User: The target is a NUDIX hydrolase from Actinomycetota: MVAVAGVDGRRGGWVVATVDITSSPRLESLEYVAPLRPALAADLAIIAIDMPIGLSDDAPRTCDMAARKLLQPHGSRVFPAPPRAALAHANDYAAACEAALSVSGKSLSKQTWNLLGAIAEVDALADDPRLVECHPEMAFALMNGHPLDEKKKTPAGRDVRLELLRRWLPDLADPAYGDDGLDALACAWSAARIVTGEAMTLPHGEVPRDAVGRPMRICA

The starting minibinder is: MSKKDRRFELEVRLLKANPELDKEFFDFFKEQAEKSGGKSEAARFDPDDGSVTVVVNQKAAEVIVDFVIERAKDHPLIAKVRQLN

Computed backbone of the complex, before any changes:
Amino acid sequence: MVAVAGVDGRRGGWVVATVDITSSPRLESLEYVAPLRPALAADLAIIAIDMPIGLSDDAPRTCDMAARKLLQPHGSRVFPAPPRAALAHANDYAAACEAALSVSGKSLSKQTWNLLGAIAEVDALADDPRLVECHPEMAFALMNGHPLDEKKKTPAGRDVRLELLRRWLPDLADPAYGDDGLDALACAWSAARIVTGEAMTLPHGEVPRDAVGRPMRICA
Amino acid sequence: MSKKDRRFELEVRLLKANPELDKEFFDFFKEQAEKSGGKSEAARFDPDDGSVTVVVNQKAAEVIVDFVIERAKDHPLIAKVRQLN
């Protein structure tokens, strides 16, 4: 049996989609968990997660810039990962901004700062070689053939994403957890493509590594 | 089938035993089952695995998910939501 997982963040925890891909793909579960580690079952082949893995000391990650370029005109759907120095300051926005500014010359957005806790949780787990960074909007763009114009928080945006996922999982019900459930499923689709060797990796060519040796890449 | 007719099974399990919180989940799920109307199923507690389970309509399921997520901040848990129809 070959099973994969897709993971997306949700209010202090995570939505985890588990899909059996041994033959025709079949959704096994869609769960909310807090914390993440108990959901990383030993028999999962790949766990694709919508969270940065590998953090630069100073410069923006090239995978983030490549993903923004791929998703034009909707590049703003990619929020560049913070520098590693910011992780210590998840509870103090001003301190996080000061740390980022001192190492990279750029402050942090509130949106990136709000993710520092989740990023730190994944950073603590990132020695697991099955964890691979993905981006749901990149996955949907690949399913569709180009980036979707419909925003995921609108009814039309949810409908088109659900229809794309139903090409992979024909019996897929309207998922729990709203757009976070759709995003977790898109990550699971990316995990399946990694298993079969079909995934796109950004940046193209050589993949930079962070100071602890982790590749900084986004796969779908 | 309309969204009003959809039935959802919710199951919550704490990763660390907490009988008081289990009772709080049970009581809240029971309340939501009563509000969900005649197509709900009663809240259940499974003493073997510590899970609390209920079947409710979509509106009640959304309320239960919010209730559970608020407690996940301080109490590690797993929650499953499954559409039945």

Model: Every structure and binding outcome here is predicted rather than measured.

User: If the p.Val65Gln mutant were built, would it beat the starting design?

Model: Probably not; they are predicted to be even. In the binder's second helix, glutamine rests against target Tyr177 just as valine does. The starting design remains the template.

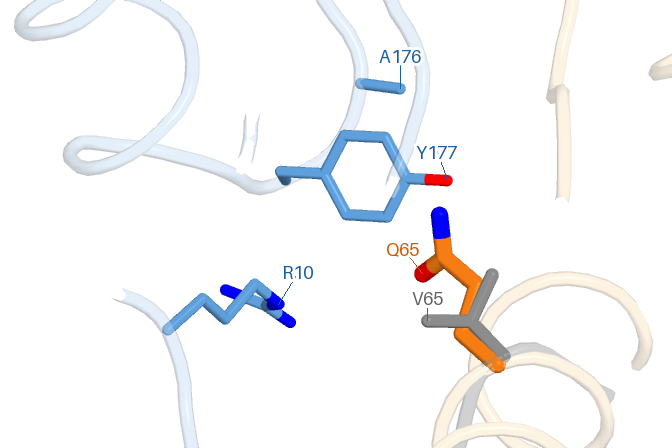
Binder change p.Val65Gln, with the old side chain in gray, the new in orange, and target Arg10, Ala176 and Tyr177 in blue. In every panel, a dashed line is a polar contact in that particular model; the text follows the consensus of the predictions, so the two can differ.

User: Is p.Lys80Phe a tighter or a looser binder than the template?

Model: Looser, by prediction. Lys80, in the binder's fourth strand, forms a salt bridge with target Glu31. Phenylalanine cannot pair with that charge, a plausible cause, though the mutant has no reliable pose to inspect.

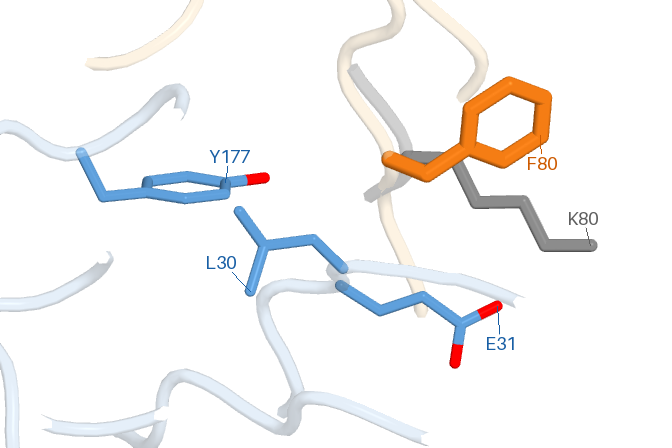
Binder change p.Lys80Phe, with target Leu30, Glu31 and Tyr177.

User: Is binding worse or better with p.Ile69Val?

Model: Neither; predicted binding is about unchanged. From the binder's second helix, Ile69 touches target Arg10, Arg11 and Tyr32. The shorter valine keeps Arg11 and Tyr32, which apparently suffices. The template keeps isoleucine.

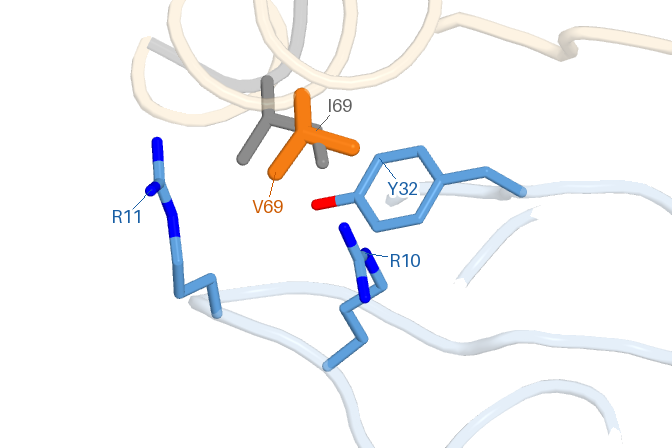
Binder change p.Ile69Val, with target Arg10, Arg11 and Tyr32.

User: Where does p.Glu62Lys + p.Ala79Leu land relative to the template?

Model: Far above it in the predictions, so this becomes the template. In the binder's second helix, Glu62 has no stable partner, whereas lysine forms a salt bridge with target Asp174. In the fourth strand, Leu79 keeps alanine's backbone pairing with target Tyr32 and adds packing and a backbone hydrogen bond to target Tyr177.

Elsewhere, binder Arg6 and Gln58 gain hydrogen bonds to the target backbone at Asp171 and Asp174, respectively. Binder Arg82 meets target Ser29, while binder Pro76 leaves target Pro35. Both the charge pairing and the larger hydrophobic side chain may help, but neither change is tested alone.

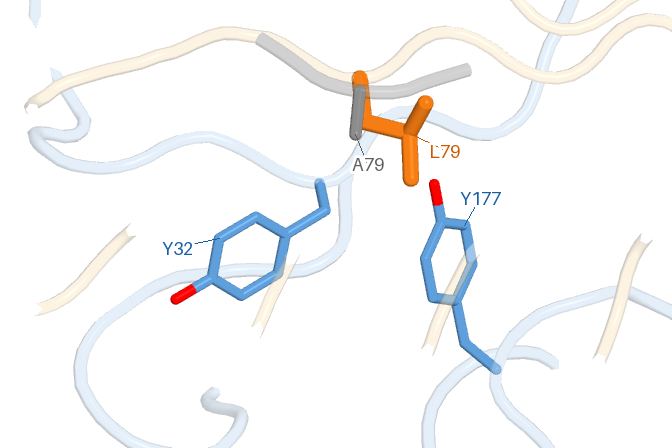
Binder change p.Ala79Leu, with target Tyr32 and Tyr177.

User: Does p.Leu79Asn + p.Gln83Trp weaken binding?

Model: Yes, predicted binding drops sharply. Asn79 keeps the backbone bonds but trades leucine's packing against target Tyr177 for a hydrogen bond. Further along the strand, Trp83 keeps contact with target Ala173 and reaches Leu27, but loses glutamine's hydrogen bonds to the target backbone at Asp171 and Ala173. Either trade could be responsible.

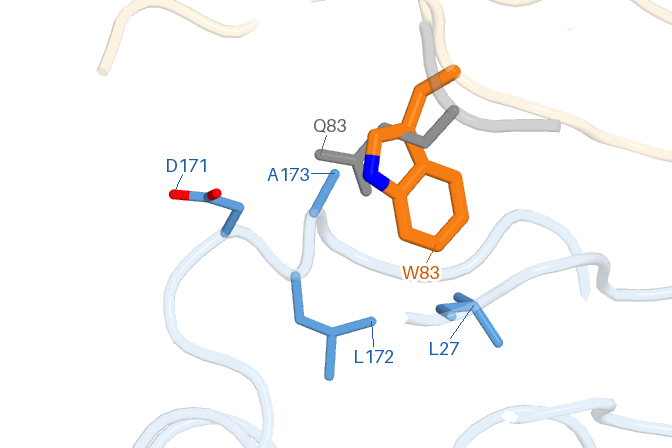
Binder change p.Gln83Trp, with target Leu27, Asp171, Leu172 and Ala173.

User: Does p.Lys73Leu + p.Leu79Ser make the association less stable?

Model: Yes, it is modelled as far less stable. In a binder loop, Leu73 touches target Arg11, where lysine has no lasting contact. Ser79 still pairs with the backbone of target Tyr32 but loses leucine's links to Tyr177. This second setback with a polar residue at 79 suggests a hydrophobic preference, although each comes with another change.

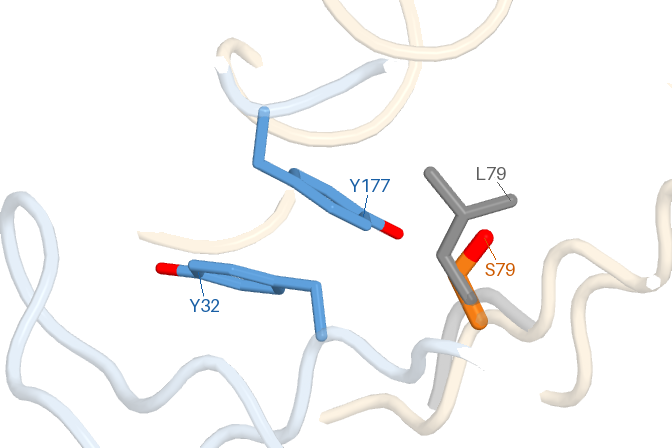
Binder change p.Leu79Ser, with target Tyr32 and Tyr177.

User: If p.Ile69Thr were built, would it beat the template?

Model: Probably not; it is expected to fall short. In this template, Ile69 lies against target Arg10, Tyr32 and Tyr177, while threonine reaches only Tyr32. Since the similarly sized valine is tolerated in the starting design, polarity may matter more than size.

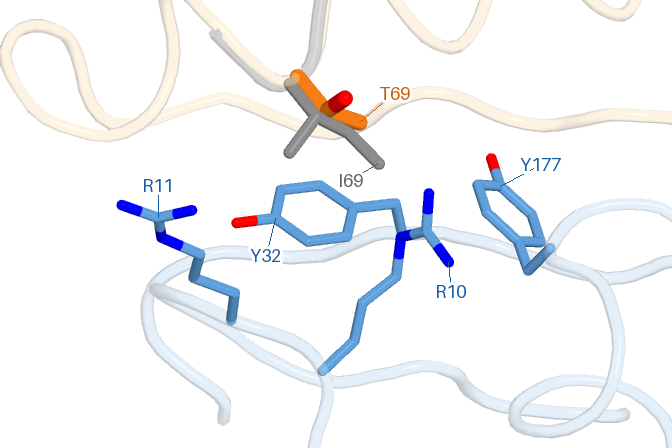
Binder change p.Ile69Thr, with target Arg10, Arg11, Tyr32 and Tyr177.

User: Does p.Val65Ile bind more tightly or more loosely than the template?

Model: Much more loosely, by prediction. Isoleucine keeps valine's contact with target Tyr177 and adds Ala176, while binder Arg6 loses its hydrogen bond to the backbone of target Asp171. These small differences do not readily explain so large a drop.

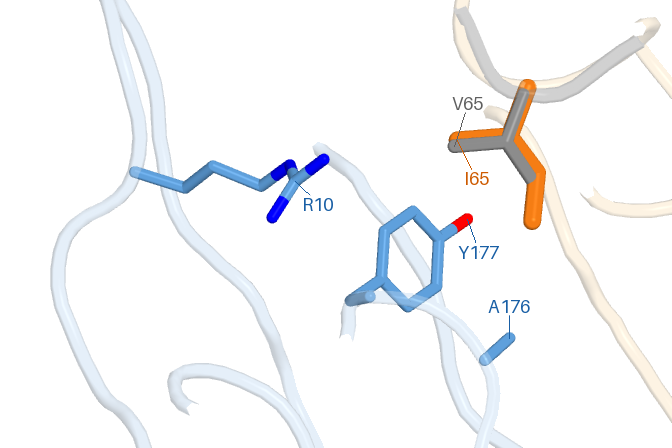
Binder change p.Val65Ile, with target Arg10, Ala176 and Tyr177.

User: Is binding worse or better with p.Val65Asn + p.Ile78Leu?

Model: Computed binding is far worse. In the template, Val65 touches target Tyr177, and Ile78, in the binder's fourth strand, touches target Val33. The mutant cannot be placed with confidence, so its contacts are unknown and neither change can be singled out.

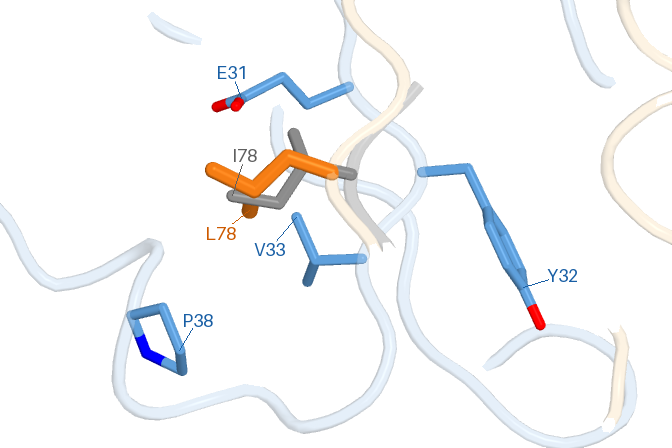
Binder change p.Ile78Leu, with target Glu31, Tyr32, Val33 and Pro38.

User: Where does p.Arg6Tyr land relative to the template?

Model: Above it in the predictions, making it the new template. Arg6, in a binder loop, touches target Ala173 and hydrogen-bonds to the backbone of Asp171, but sits near the target's positively charged Arg166. Tyrosine keeps only the Ala173 contact, so relief of charge repulsion plausibly outweighs the lost bond. Meanwhile, target Ala176 contacts binder Lys62 instead of Val81.

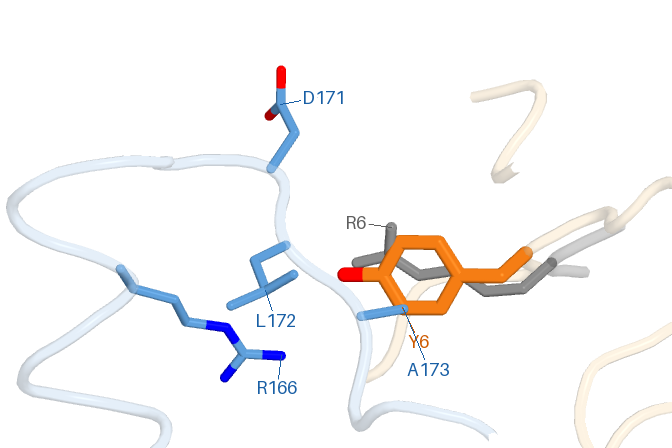
Binder change p.Arg6Tyr, with target Arg166, Asp171, Leu172 and Ala173.

User: Does p.Val81Tyr weaken binding?

Model: Yes, it is predicted to. Val81, in the binder's fourth strand, pairs with the backbone of target Leu30 and touches Tyr177. Tyrosine keeps both, adds packing against target Leu30 and Ala176, and hydrogen-bonds to the Ala176 backbone. However, binder Leu79 loses its packing against target Tyr177, suggesting that the bulky ring disturbs its neighbour's fit.

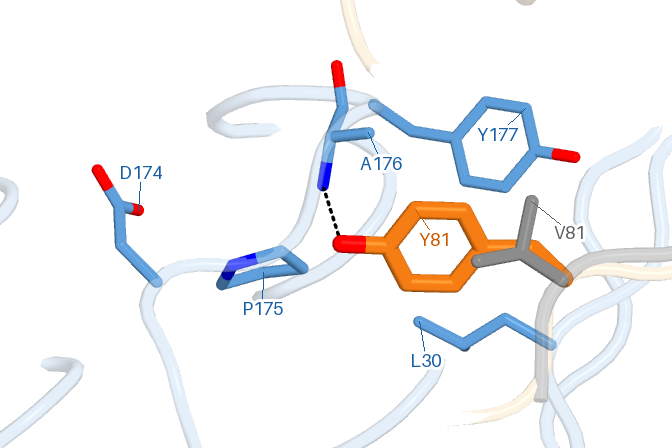
Binder change p.Val81Tyr, with target Leu30, Ala176 and Tyr177.

User: Does p.Leu15Ile + p.Leu77Gly make the association less stable?

Model: Yes, much less stable in the model. Binder loop residue Leu15 only grazes target Ala34 and Pro35, and isoleucine makes no consistent contact. In the fourth strand, Gly77 keeps the backbone bond to target Ala34 but loses leucine's packing against Tyr32.

The binder also shifts: its Val81 replaces Leu79 as the backbone partner of target Tyr32, and its Ile78 leaves target Val33. Flexible glycine may let the strand slip, though its effect is not isolated.

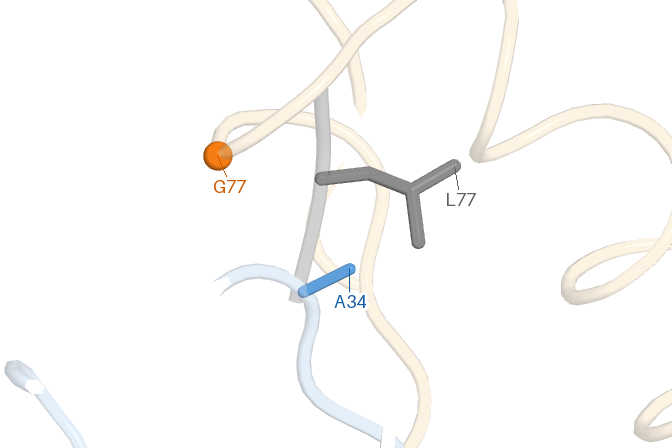
Binder change p.Leu77Gly, with target Ala34 and the old binder superimposed on the new pose.

User: If p.Leu79Ile were built, would it beat the template?

Model: Probably not; the predictions put them level. Isoleucine keeps the backbone bonds but leans on target Tyr32 instead of Tyr177, while binder Ala72 loses its contact with Tyr32. Either hydrophobic side chain seems to suit these aromatic rings. The template keeps leucine.

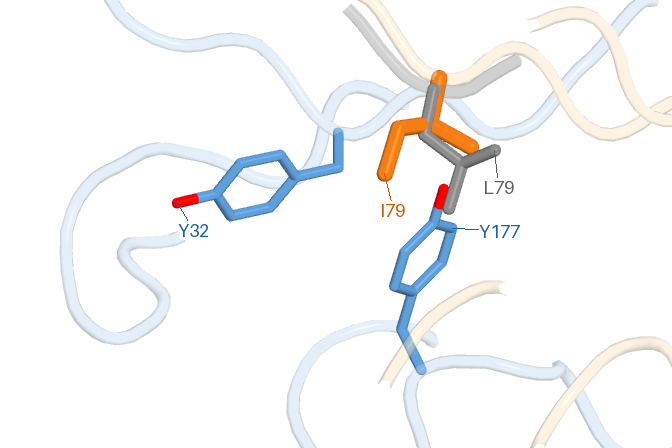
Binder change p.Leu79Ile, with target Tyr32 and Tyr177.

User: Is p.Ala72Gly a tighter or a looser binder than the template?

Model: Tighter, by prediction, and it becomes the template. Ala72, in the binder's second helix, touches target Tyr32, whereas glycine has no persistent contact. The contacts do not explain the gain.

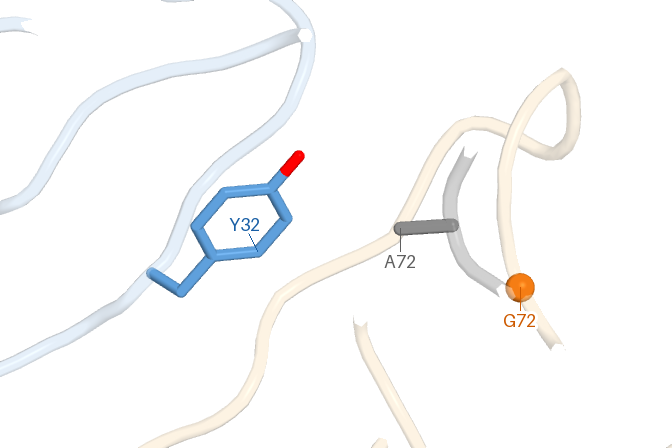
Binder change p.Ala72Gly, with target Tyr32.

User: Is binding worse or better with p.Ile69Gln?

Model: It is predicted to be far worse. Glutamine still touches target Arg10 and Tyr32 and adds a hydrogen bond to Arg10, but loses Tyr177. Binder Val65 also leaves Tyr177 and, like binder Leu79 and Val81, gains contact with Tyr32. The salt bridges from binder Lys62 to target Asp174 and binder Asp66 to target Arg10 disappear. As with threonine, a polar group seems poorly suited to this aromatic patch.

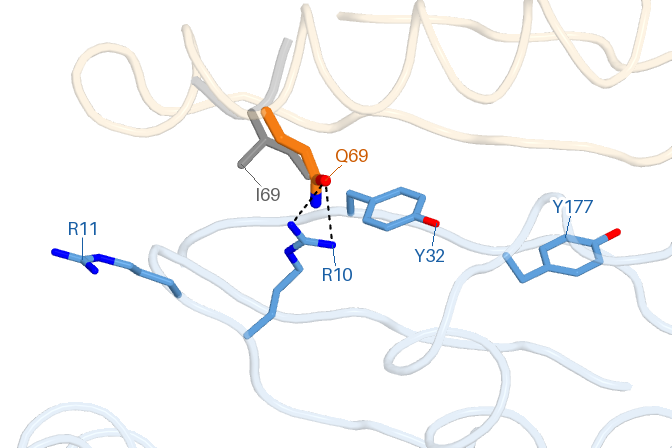
Binder change p.Ile69Gln, with target Arg10, Arg11, Tyr32 and Tyr177.

User: Which design is best overall?

Model: The one carrying p.Arg6Tyr + p.Glu62Lys + p.Ala72Gly + p.Ala79Leu. It is predicted to bind far better than the start, with a confidently modelled interface.

Its sequence is: MSKKDYRFELEVRLLKANPELDKEFFDFFKEQAEKSGGKSEAARFDPDDGSVTVVVNQKAAKVIVDFVIERGKDHPLILKVRQLN

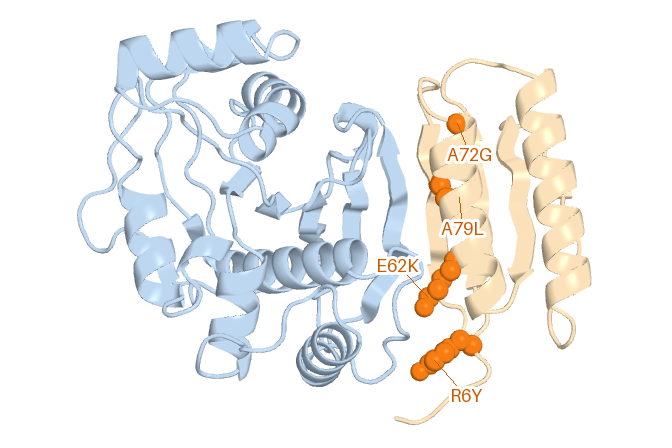
The final complex, with the target in pale blue, the binder in pale orange, and side chains that differ from the start as orange spheres.

User: What does this target want from a binder?

Model: The predictions favor a binder strand whose Leu77, Leu79 and Val81 pair with the target backbone at Ala34, Tyr32 and Leu30. Around target Tyr32 and Tyr177, they favor moderately sized hydrophobic side chains: leucine at 77, leucine or isoleucine at 79, valine at 81, and, from the helix, valine at 65 and isoleucine at 69. The starting design also tolerates Gln65 or Val69.

Around that core, the favored design matches charges, with binder Lys4, Lys62, Asp66 and Glu70 facing target Asp171, Asp174, Arg10 and Arg11, respectively. It keeps Lys80 beside target Glu31 and Gln83 bonded to the target backbone, and benefits from uncharged tyrosine at 6 and glycine at 72.

The predictions argue against a positive charge near target Arg166, polar residues at binder position 69, and binder Ile65, Phe80 or Tyr81. Less certainly, because the evidence comes from paired changes, they also disfavor polar residues at 79 and glycine at 77.